# Substitutions in a nanobody against 14 kDa phosphohistidine phosphatase

The target is the 14 kDa phosphohistidine phosphatase, an enzyme that removes phosphate from histidine. The site is an exposed helix with a neighbouring strand and loops.

Target sequence: MAGAALSRVPVVQIDGDGVFKYVLLRVRGAGAPHKDVVRGHGWAEYHADLFERTAEELARHGLNCECLGGGRLAHRPEERKIHVYGYSVGFGRADHAVTTEKLKAEYPDYEITWADEGY

Starting nanobody: QLQLVESGGGLVQPGGSLRLSCAASGFTFSDNSMAWVRQPHGKGLEYIATIFRFLGTTWYSDSVKGRFTISRDNAKNTLYLQMNSLKPEDTAMYYCARLSFTRRGFVVGYKGQGTQVTVSS

The predicted pose of the binder on its target:
């Protein structure tokens, strides 16, 4: 049952529209394999806000996480596009190819692209 | 000038109760996760209760869970610790702490001068 809480953690939670910060986080439970997740929201002033909020949410279920880096998402739902780019000053650049793979699974009808440049 | 000022400590018999308060100033209290930590004489600091800033989630160490309750009043910039069913092993200096969030998680960023709690017959 150690993996039941982890299995319920969504892989992707991002705002439905706009340009906003995102983080790639690795979530772990006791003795269980990890799950890497994407979190991105316009309310976050800093990448650390996304990480901290997620850490608090996960702690309620006995889970913890580490930040694998960050960037930005440009989510344009009318065009069915997401662009993944940039980096976090505090946490470094996330592996945007990994983020893109997860986003494609969530948005299979979207054009999803990424670049390492930008901020 | 950042300040955390603890009060409410004292001498109490086993099984008794105390309520600690912490008056905060010099920062935006509601924007910060806060904790109570304690230090028994001659020993290291022990995290005992935390209240987090985003959702108000609370955490307790196993040594105090079920007996202590952390709470905050953001309008009064005050953190509280209700301590019930006190035991001699709860004897310690109790500190109010403002937490910092780092790559490795939450750590004490600043703590006050403390208030002594002594549980003795």
């Amino acid at each position: 049952m150690a993996g039941a809480a982890l299995s319920r953690v969504p892989v992707v939670q991002i705002d439905g529209d706009g340009v906003f910060k995102y983080v790639l986080l690795r979530v772990r439970g006791a003795g269980a394999p990890h799950k890497d997740v994407v979190r991105g929201h316009g309310w976050a002033e800093y990448h650390a806000d996304l990480f901290e909020r997620t850490a608090e949410e996960l702690a309620r279920h006995g889970l913890n996480c580490e930040c694998l880096g960050g960037g930005r998402l440009a989510h344009r739902p009318e065009e069915r596009k997401i662009h993944v780019y940039g980096y976090s000053v505090g946490f470094g650049r996330a592996d945007h190819a990994v983020t893109t793979e997860k986003l494609k699974a969530e948005y299979p009808d979207y054009e999803i692209t990424w670049a390492d440049e930008g901020y | 000038q950042l300040q955390l000022v603890e009060s409410g400590g004292g001498l109490v018999q086993p099984g008794g109760s105390l309520r600690l308060s912490c008056a905060a100033s010099g920062f935006t209290f509601s924007d910060n996760s806060m904790a109570w930590v304690r230090q028994p004489h001659g020993k290291g600091l022990e995290y005992i209760a935390t209240i987090f800033r985003f959702l108000g989630t609370t955490w307790y160490s196993d040594s105090v869970k079920g007996r202590f309750t952390i709470s905050r009043d953001n309008a009064k910039n005050t953190l509280y610790l209700q301590m019930n069913s006190l035991k001699p092993e709860d004897t310690a200096m109790y500190y109010c702490a403002r937490l910092s969030f780092t790559r490795r998680g939450f750590v004490v960023g600043y703590k006050g001068q403390g208030t002594q709690v002594t549980v003795s017959s």

The target's helix presents charged side chains, including Asp49, Glu52, Arg53, Glu56 and Arg60, beside a nonpolar patch at Phe51 and Ala55. Binder residues 52 to 57, in CDR2, lie along the charged face, while CDR3 covers the patch and reaches target Phe91. Numbering is sequential along each chain and follows no antibody scheme.

All structures and changes in binding described here are computed, and none is measured at the bench. Each trial modifies the template, meaning the best design so far.

## Trial 1: Binder positions 55, 57 and 101

With alanine in place of Leu55, asparagine in place of Thr57 and lysine in place of Phe101, the variant is predicted to bind far worse than the template. In the template, Leu55 rests against target Arg53, Glu56, Glu57 and Arg60, binder Thr57 hydrogen-bonds to target Glu56 and Arg60, and binder Phe101 covers the nonpolar patch. The variant cannot be placed reliably, and the three effects cannot be separated.

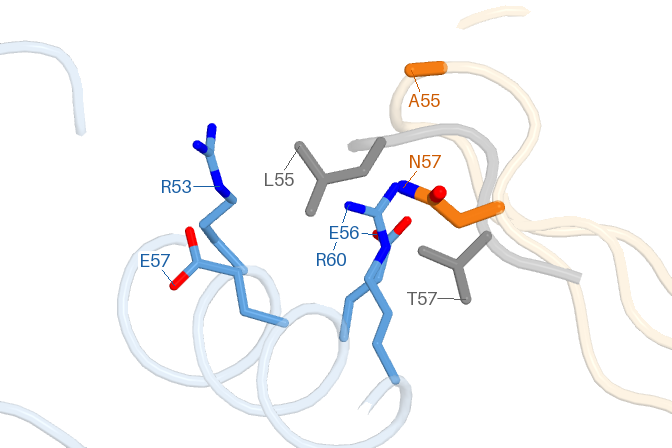
Asparagine in place of Thr57 and alanine in place of Leu55, laid onto the template's pose, with old side chains gray, new ones orange, and target Arg53, Glu56, Glu57 and Arg60 blue. The close-ups each come from a single predicted structure, whose polar contacts are dashed; the text goes by what most predictions agree on, which may be fewer bonds.

## Trial 2: Binder positions 53 and 54

Serine in place of both Arg53 and Phe54 is computed to be strongly unfavorable. Binder Arg53 forms salt bridges with target Asp49 and Glu52, and binder Phe54 lies across target Trp43, Asp49, Glu52 and Arg53. Serines supply neither the charge nor the broad surface, which probably explains why no convincing complex emerges.

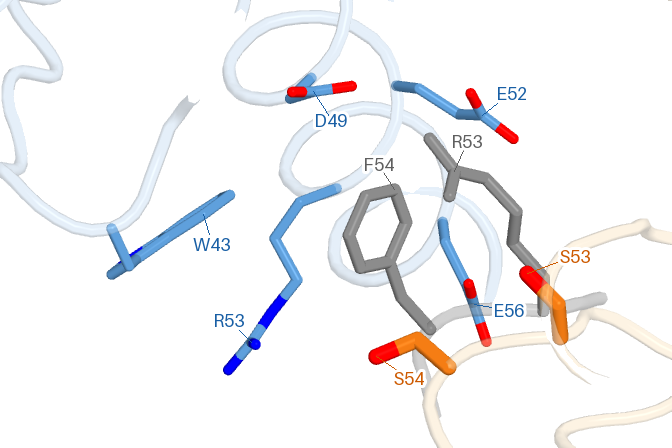
Serine in place of binder Arg53 and Phe54, laid onto the template's pose, with target Trp43, Asp49, Glu52, Arg53 and Glu56.

## Trial 3: Binder position 101

I read asparagine in place of Phe101 as a large loss for predicted binding. The original ring contacts target Phe51, Glu52 and Ala55, whereas the variant has no dependable placement. A short polar amide is presumably poor cover for this largely nonpolar surface.

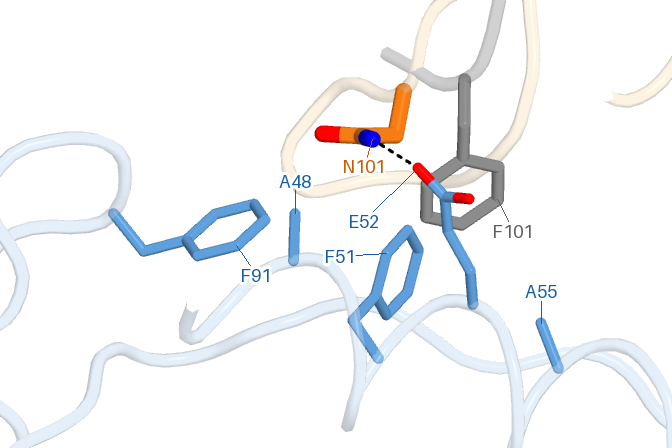
Asparagine in place of Phe101, with target Ala48, Phe51, Glu52, Ala55 and Phe91.

## Trial 4: Binder position 55

With glycine in place of Leu55, the complex is expected to form far less readily. Leucine sits among target Arg53, Glu56, Glu57 and Arg60, whose hydrocarbon stems offer packing despite their charged tips. Glycine removes that side chain and may loosen a backbone that hydrogen-bonds to target Glu56. The binder's orientation becomes uncertain.

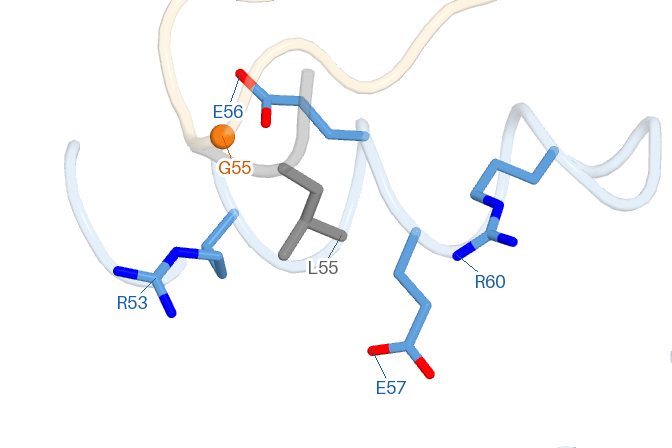
Glycine in place of Leu55, with target Arg53, Glu56, Glu57 and Arg60.

## Trial 5: Binder positions 102 and 104

With isoleucine in place of Thr102 and serine in place of Arg104, predicted binding is about equal to the template's. Threonine grazes target Phe51, and isoleucine also brushes target Phe91. Arginine has no steady partner, while serine just reaches target Cys65 and Glu66. Elsewhere, binder Phe52 meets target Ala59 and binder Arg103 gains a backbone hydrogen bond with target Cys67, but binder Phe106 leaves target Glu52. The starting design remains the template.

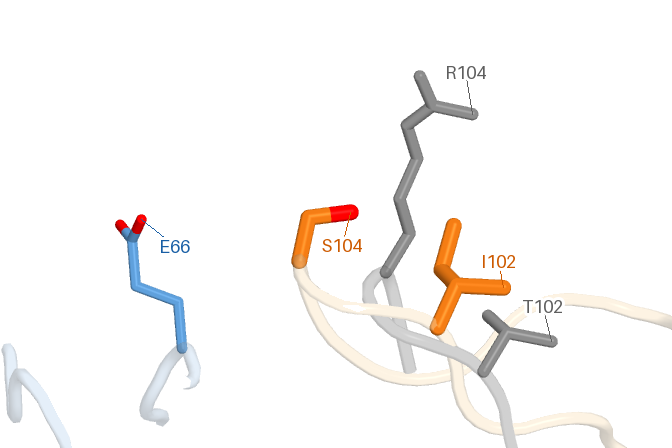
Isoleucine in place of Thr102 and serine in place of Arg104, with target Glu66.

## Trial 6: Binder position 101

The variant with tryptophan in place of Phe101 looks, in prediction, like a better binder than the template. The indole keeps the packing against target Phe51, Glu52 and Ala55 and adds a hydrogen bond to that glutamate. A ring with a donor plausibly suits a nonpolar patch with an acidic edge. Binder Arg103 also gains the backbone bond to target Cys67, although binder Arg53, Leu55 and Phe106 each lose some packing. Trp101 is carried forward.

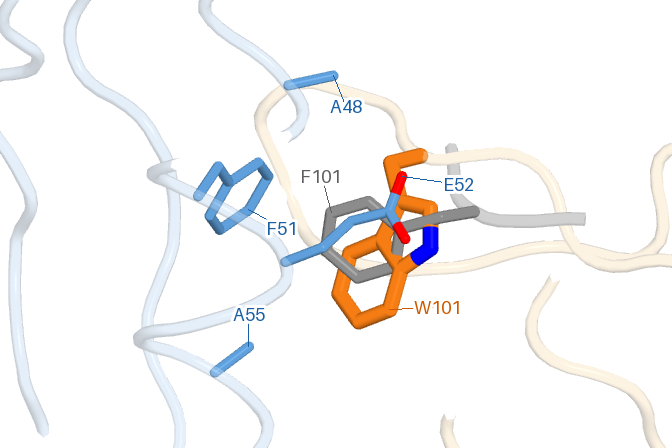
Tryptophan in place of Phe101, with target Ala48, Phe51, Glu52 and Ala55.

## Trial 7: Binder position 106

Isoleucine in place of Phe106 is predicted to be unfavorable. Neither side chain holds a steady contact with the target here. A backbone hydrogen bond between binder Leu55 and target Arg60 disappears, but the local contacts do not explain the result.

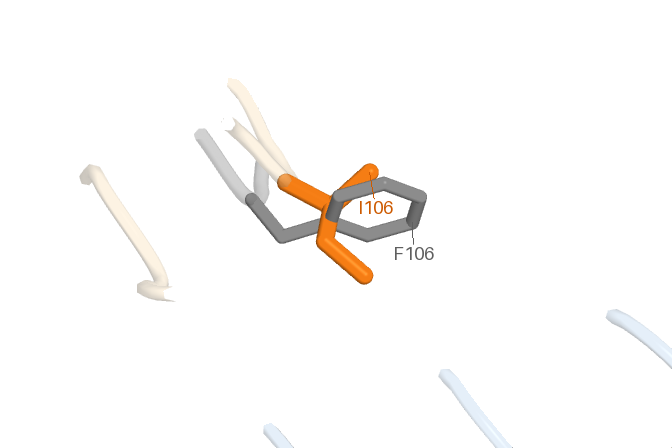
Isoleucine in place of Phe106, with no target residue near enough to draw.

## Trial 8: Binder positions 53 and 57

To my eye, serine in place of both Arg53 and Thr57 is a large loss for modelled binding. The first substitution removes the charge that pairs with target Asp49 and Glu52. The second keeps a hydroxyl but drops a methyl group where threonine fits against target Glu56 and Arg60. No trustworthy arrangement results, and either change could be responsible.

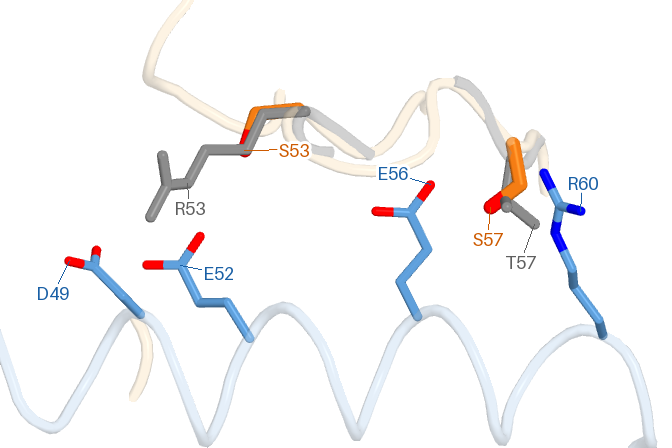
Serine in place of binder Arg53 and Thr57, laid onto the template's pose, with target Asp49, Glu52, Glu56 and Arg60.

## Trial 9: Binder positions 53 and 101

Given histidine in place of Arg53 and glutamine in place of Trp101, the complex is expected to form much less readily. Histidine is shorter than arginine and mostly neutral, so it is probably a weaker partner for target Asp49 and Glu52. Glutamine can donate a hydrogen bond but has no ring to cover target Phe51 and Ala55. The variant's own contacts cannot be assigned with confidence.

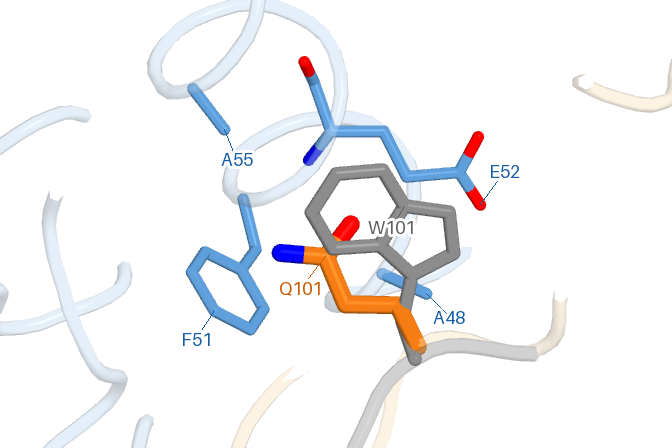
Glutamine in place of Trp101, laid onto the template's pose, with target Ala48, Phe51, Glu52 and Ala55.

## Trial 10: Binder positions 102 and 104

With isoleucine in place of Thr102 and serine in place of Arg104, now beside Trp101, predicted binding is better than the template's. Before and after, position 102 only skims target Phe51 and Phe91, and position 104 skims target Cys65 and Glu66. The gains lie elsewhere: binder Ser33 hydrogen-bonds to target Glu52, binder Arg53 packs against that same glutamate, and binder Phe52 reaches target Ala59. This pair made no difference in trial 5, so its benefit appears indirect and dependent on residue 101. Both substitutions join the template.

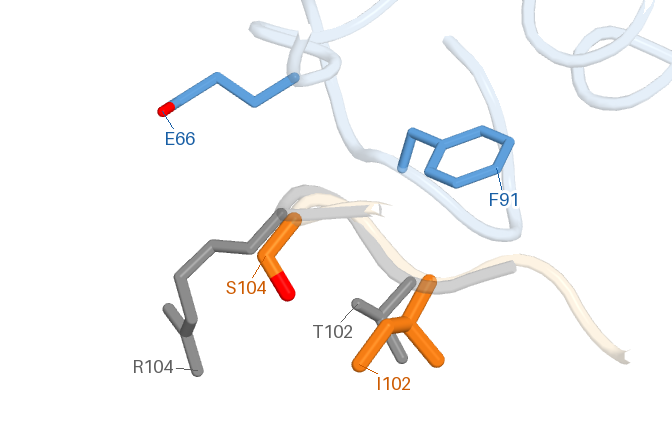
Isoleucine in place of Thr102 and serine in place of Arg104, with target Glu66 and Phe91.

## Trial 11: Binder position 103

The variant with tyrosine in place of Arg103 is modelled as a far worse binder. Arginine lies against target Phe91 and hydrogen-bonds to its backbone, while its own main chain pairs with target Cys67. A rigid phenol probably cannot reproduce that reach and bonding geometry, and the binder finds no clear seat.

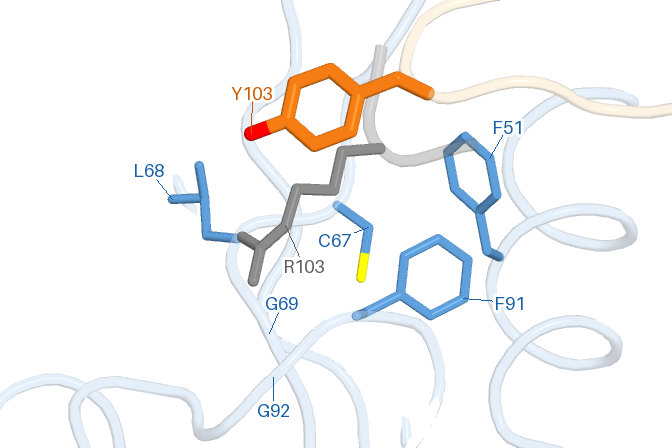
Tyrosine in place of Arg103, with target Phe51, Cys67, Leu68, Gly69, Phe91 and Gly92.

## Trial 12: Binder position 55

Glycine in place of Leu55 is computed to be strongly unfavorable on this template too. Leucine's packing against target Glu56 and Arg60 is removed, and the complex again becomes ill-defined. The CDR3 changes apparently cannot compensate.

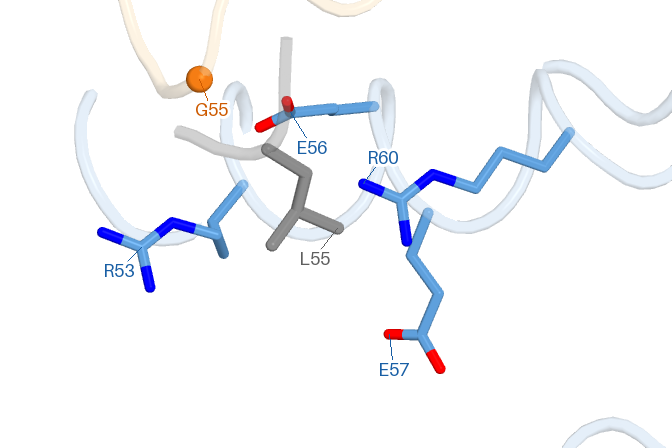
Glycine in place of Leu55, with target Arg53, Glu56, Glu57 and Arg60.

## Trial 13: Binder position 101

I see asparagine in place of Trp101 as a large loss for predicted binding. Asparagine still touches target Phe51 and hydrogen-bonds to target Glu52, but no longer packs against that glutamate or target Ala55. Binder Phe106 takes up those contacts, while the gains of trial 10 vanish. The hydrogen bond alone therefore seems insufficient without nonpolar surface.

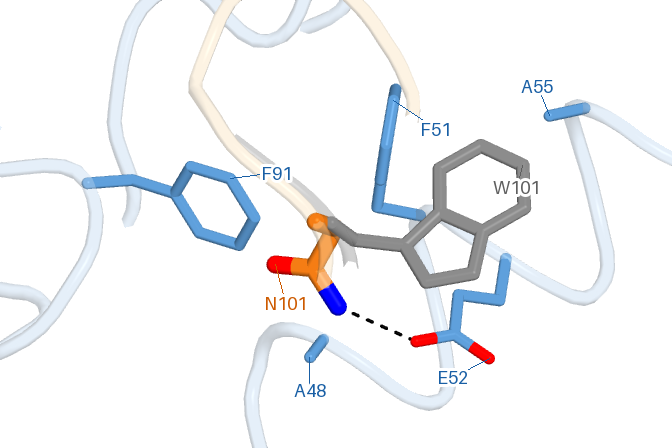
Asparagine in place of Trp101, with target Ala48, Phe51, Glu52, Ala55 and Phe91.

## Trial 14: Binder positions 55, 104 and 105

With tyrosine in place of both Leu55 and Ser104, and alanine in place of Gly105, the complex is expected to form far less readily. Binder Tyr55 touches more of the helix than leucine does and hydrogen-bonds to target Arg53. However, positions 104 and 105 lose their light contacts, and binder Phe52, Arg53 and Thr57 each lose packing. The added bulk may unseat the loops, though no single substitution can be blamed.

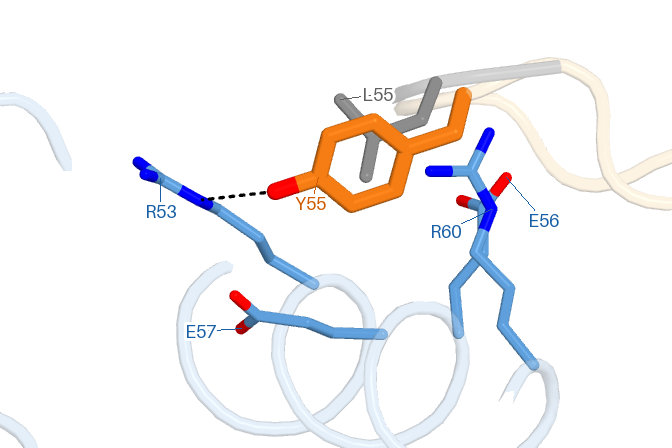
Tyrosine in place of Leu55, with target Arg53, Glu56, Glu57 and Arg60.

## Trial 15: Binder positions 30, 101 and 106

With aspartate in place of Ser30, proline in place of Trp101 and isoleucine in place of Phe106, predicted binding is better than the template's. Proline nestles against target Phe51, Glu52 and Phe91, while isoleucine, unlike the phenylalanine it replaces, covers target Phe51, Glu52 and Ala55. The hydrogen bonds from binder Trp101 and Ser33 to target Glu52 are lost, and position 30 has no steady contact in either form.

Since Ile106 alone was unfavorable in trial 7, I infer that proline makes room for it or reshapes the loop, letting the two share the patch. No variant isolates the source of the gain, and all three substitutions are carried forward.

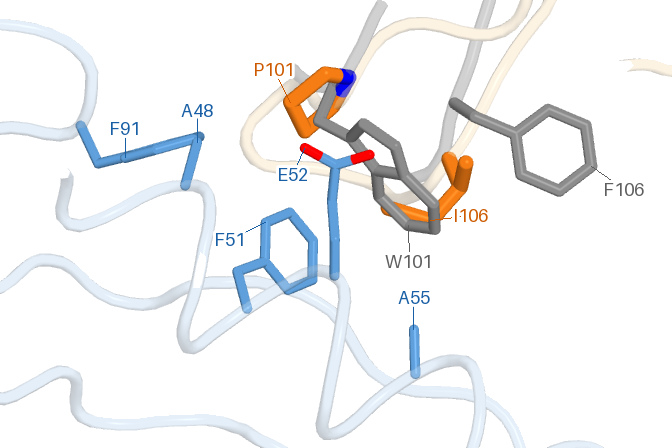
Proline in place of Trp101 and isoleucine in place of Phe106, with target Ala48, Phe51, Glu52, Ala55 and Phe91.

## Trial 16: Binder positions 52, 101 and 104

The variant with tryptophan in place of Phe52, phenylalanine in place of Pro101 and lysine in place of Ser104 looks like a far worse binder in prediction. Tryptophan adds contact with target Ala55, and lysine only grazes target Glu66. Phenylalanine lacks proline's contact with target Phe91, and binder Ile106 comes off target Phe51 and Ala55. The larger rings may crowd the isoleucine out.

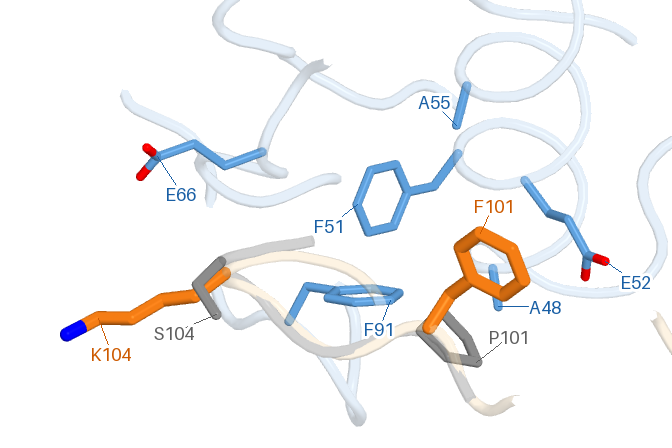
Phenylalanine in place of Pro101 and lysine in place of Ser104, with target Ala48, Phe51, Glu52, Ala55, Glu66 and Phe91.

## Trial 17: Binder positions 52, 101 and 104

Tyrosine in place of Phe52, phenylalanine in place of Pro101 and arginine in place of Ser104 are together predicted to be unfavorable. Tyrosine keeps the contacts with target Glu56 and Ala59, and arginine merely brushes target Glu66. Phenylalanine covers target Phe51, Glu52 and Ala55 but misses Phe91, and binder Ile106 again leaves the nonpolar patch. This suggests competition between positions 101 and 106, although the other substitutions may contribute.

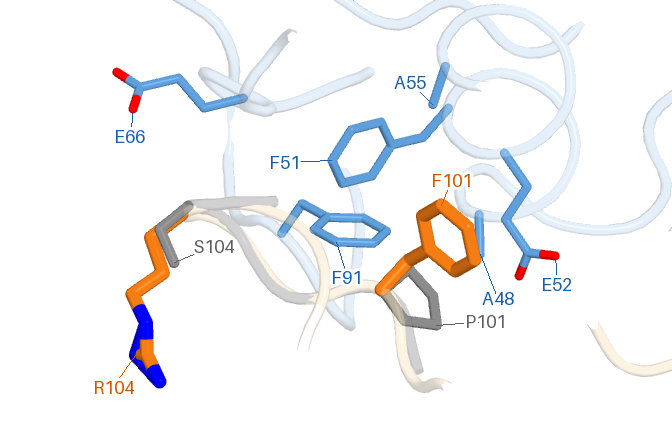
Phenylalanine in place of Pro101 and arginine in place of Ser104, with target Ala48, Phe51, Glu52, Ala55, Glu66 and Phe91.

## What the target wants from a binder

The best design comes from trial 15 and differs from the start by Asp30, Pro101, Ile102, Ser104 and Ile106. Its interface is modelled with confidence, and it is predicted to bind far better than the starting nanobody.

Final sequence: QLQLVESGGGLVQPGGSLRLSCAASGFTFDDNSMAWVRQPHGKGLEYIATIFRFLGTTWYSDSVKGRFTISRDNAKNTLYLQMNSLKPEDTAMYYCARLSPIRSGIVVGYKGQGTQVTVSS

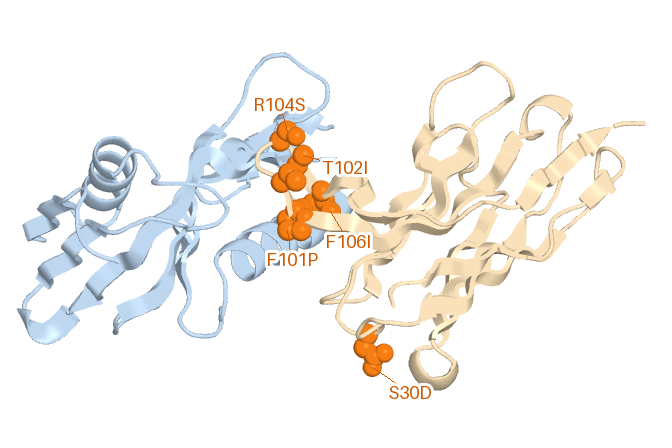
The whole final complex, with the target pale blue, the binder pale orange and the side chains that differ from the start as orange spheres.

Along the charged helix face, the predictions favor leaving CDR2 intact. Binder Arg53 offers a long positive side chain to target Asp49 and Glu52, while binder Phe52 and Phe54 provide aromatic packing and Leu55 aliphatic packing. The binder's backbone from 54 to 57 hydrogen-bonds to target Glu56, and its Thr57 hydroxyl engages target Glu56 and Arg60.

In CDR3, they favor arginine at 103, against target Cys67 and Phe91, and nonpolar cover over target Phe51 and Ala55. Binder Trp101 can supply that cover, but the best design divides it between Pro101 and Ile106. They disfavor glycine at 55, tyrosine at 103, small polar residues at 101, and the combinations that remove binder Arg53 or return a large ring to 101 beside Ile106. Positions in this loop are best judged together, because the same substitution can fare differently once its neighbours change.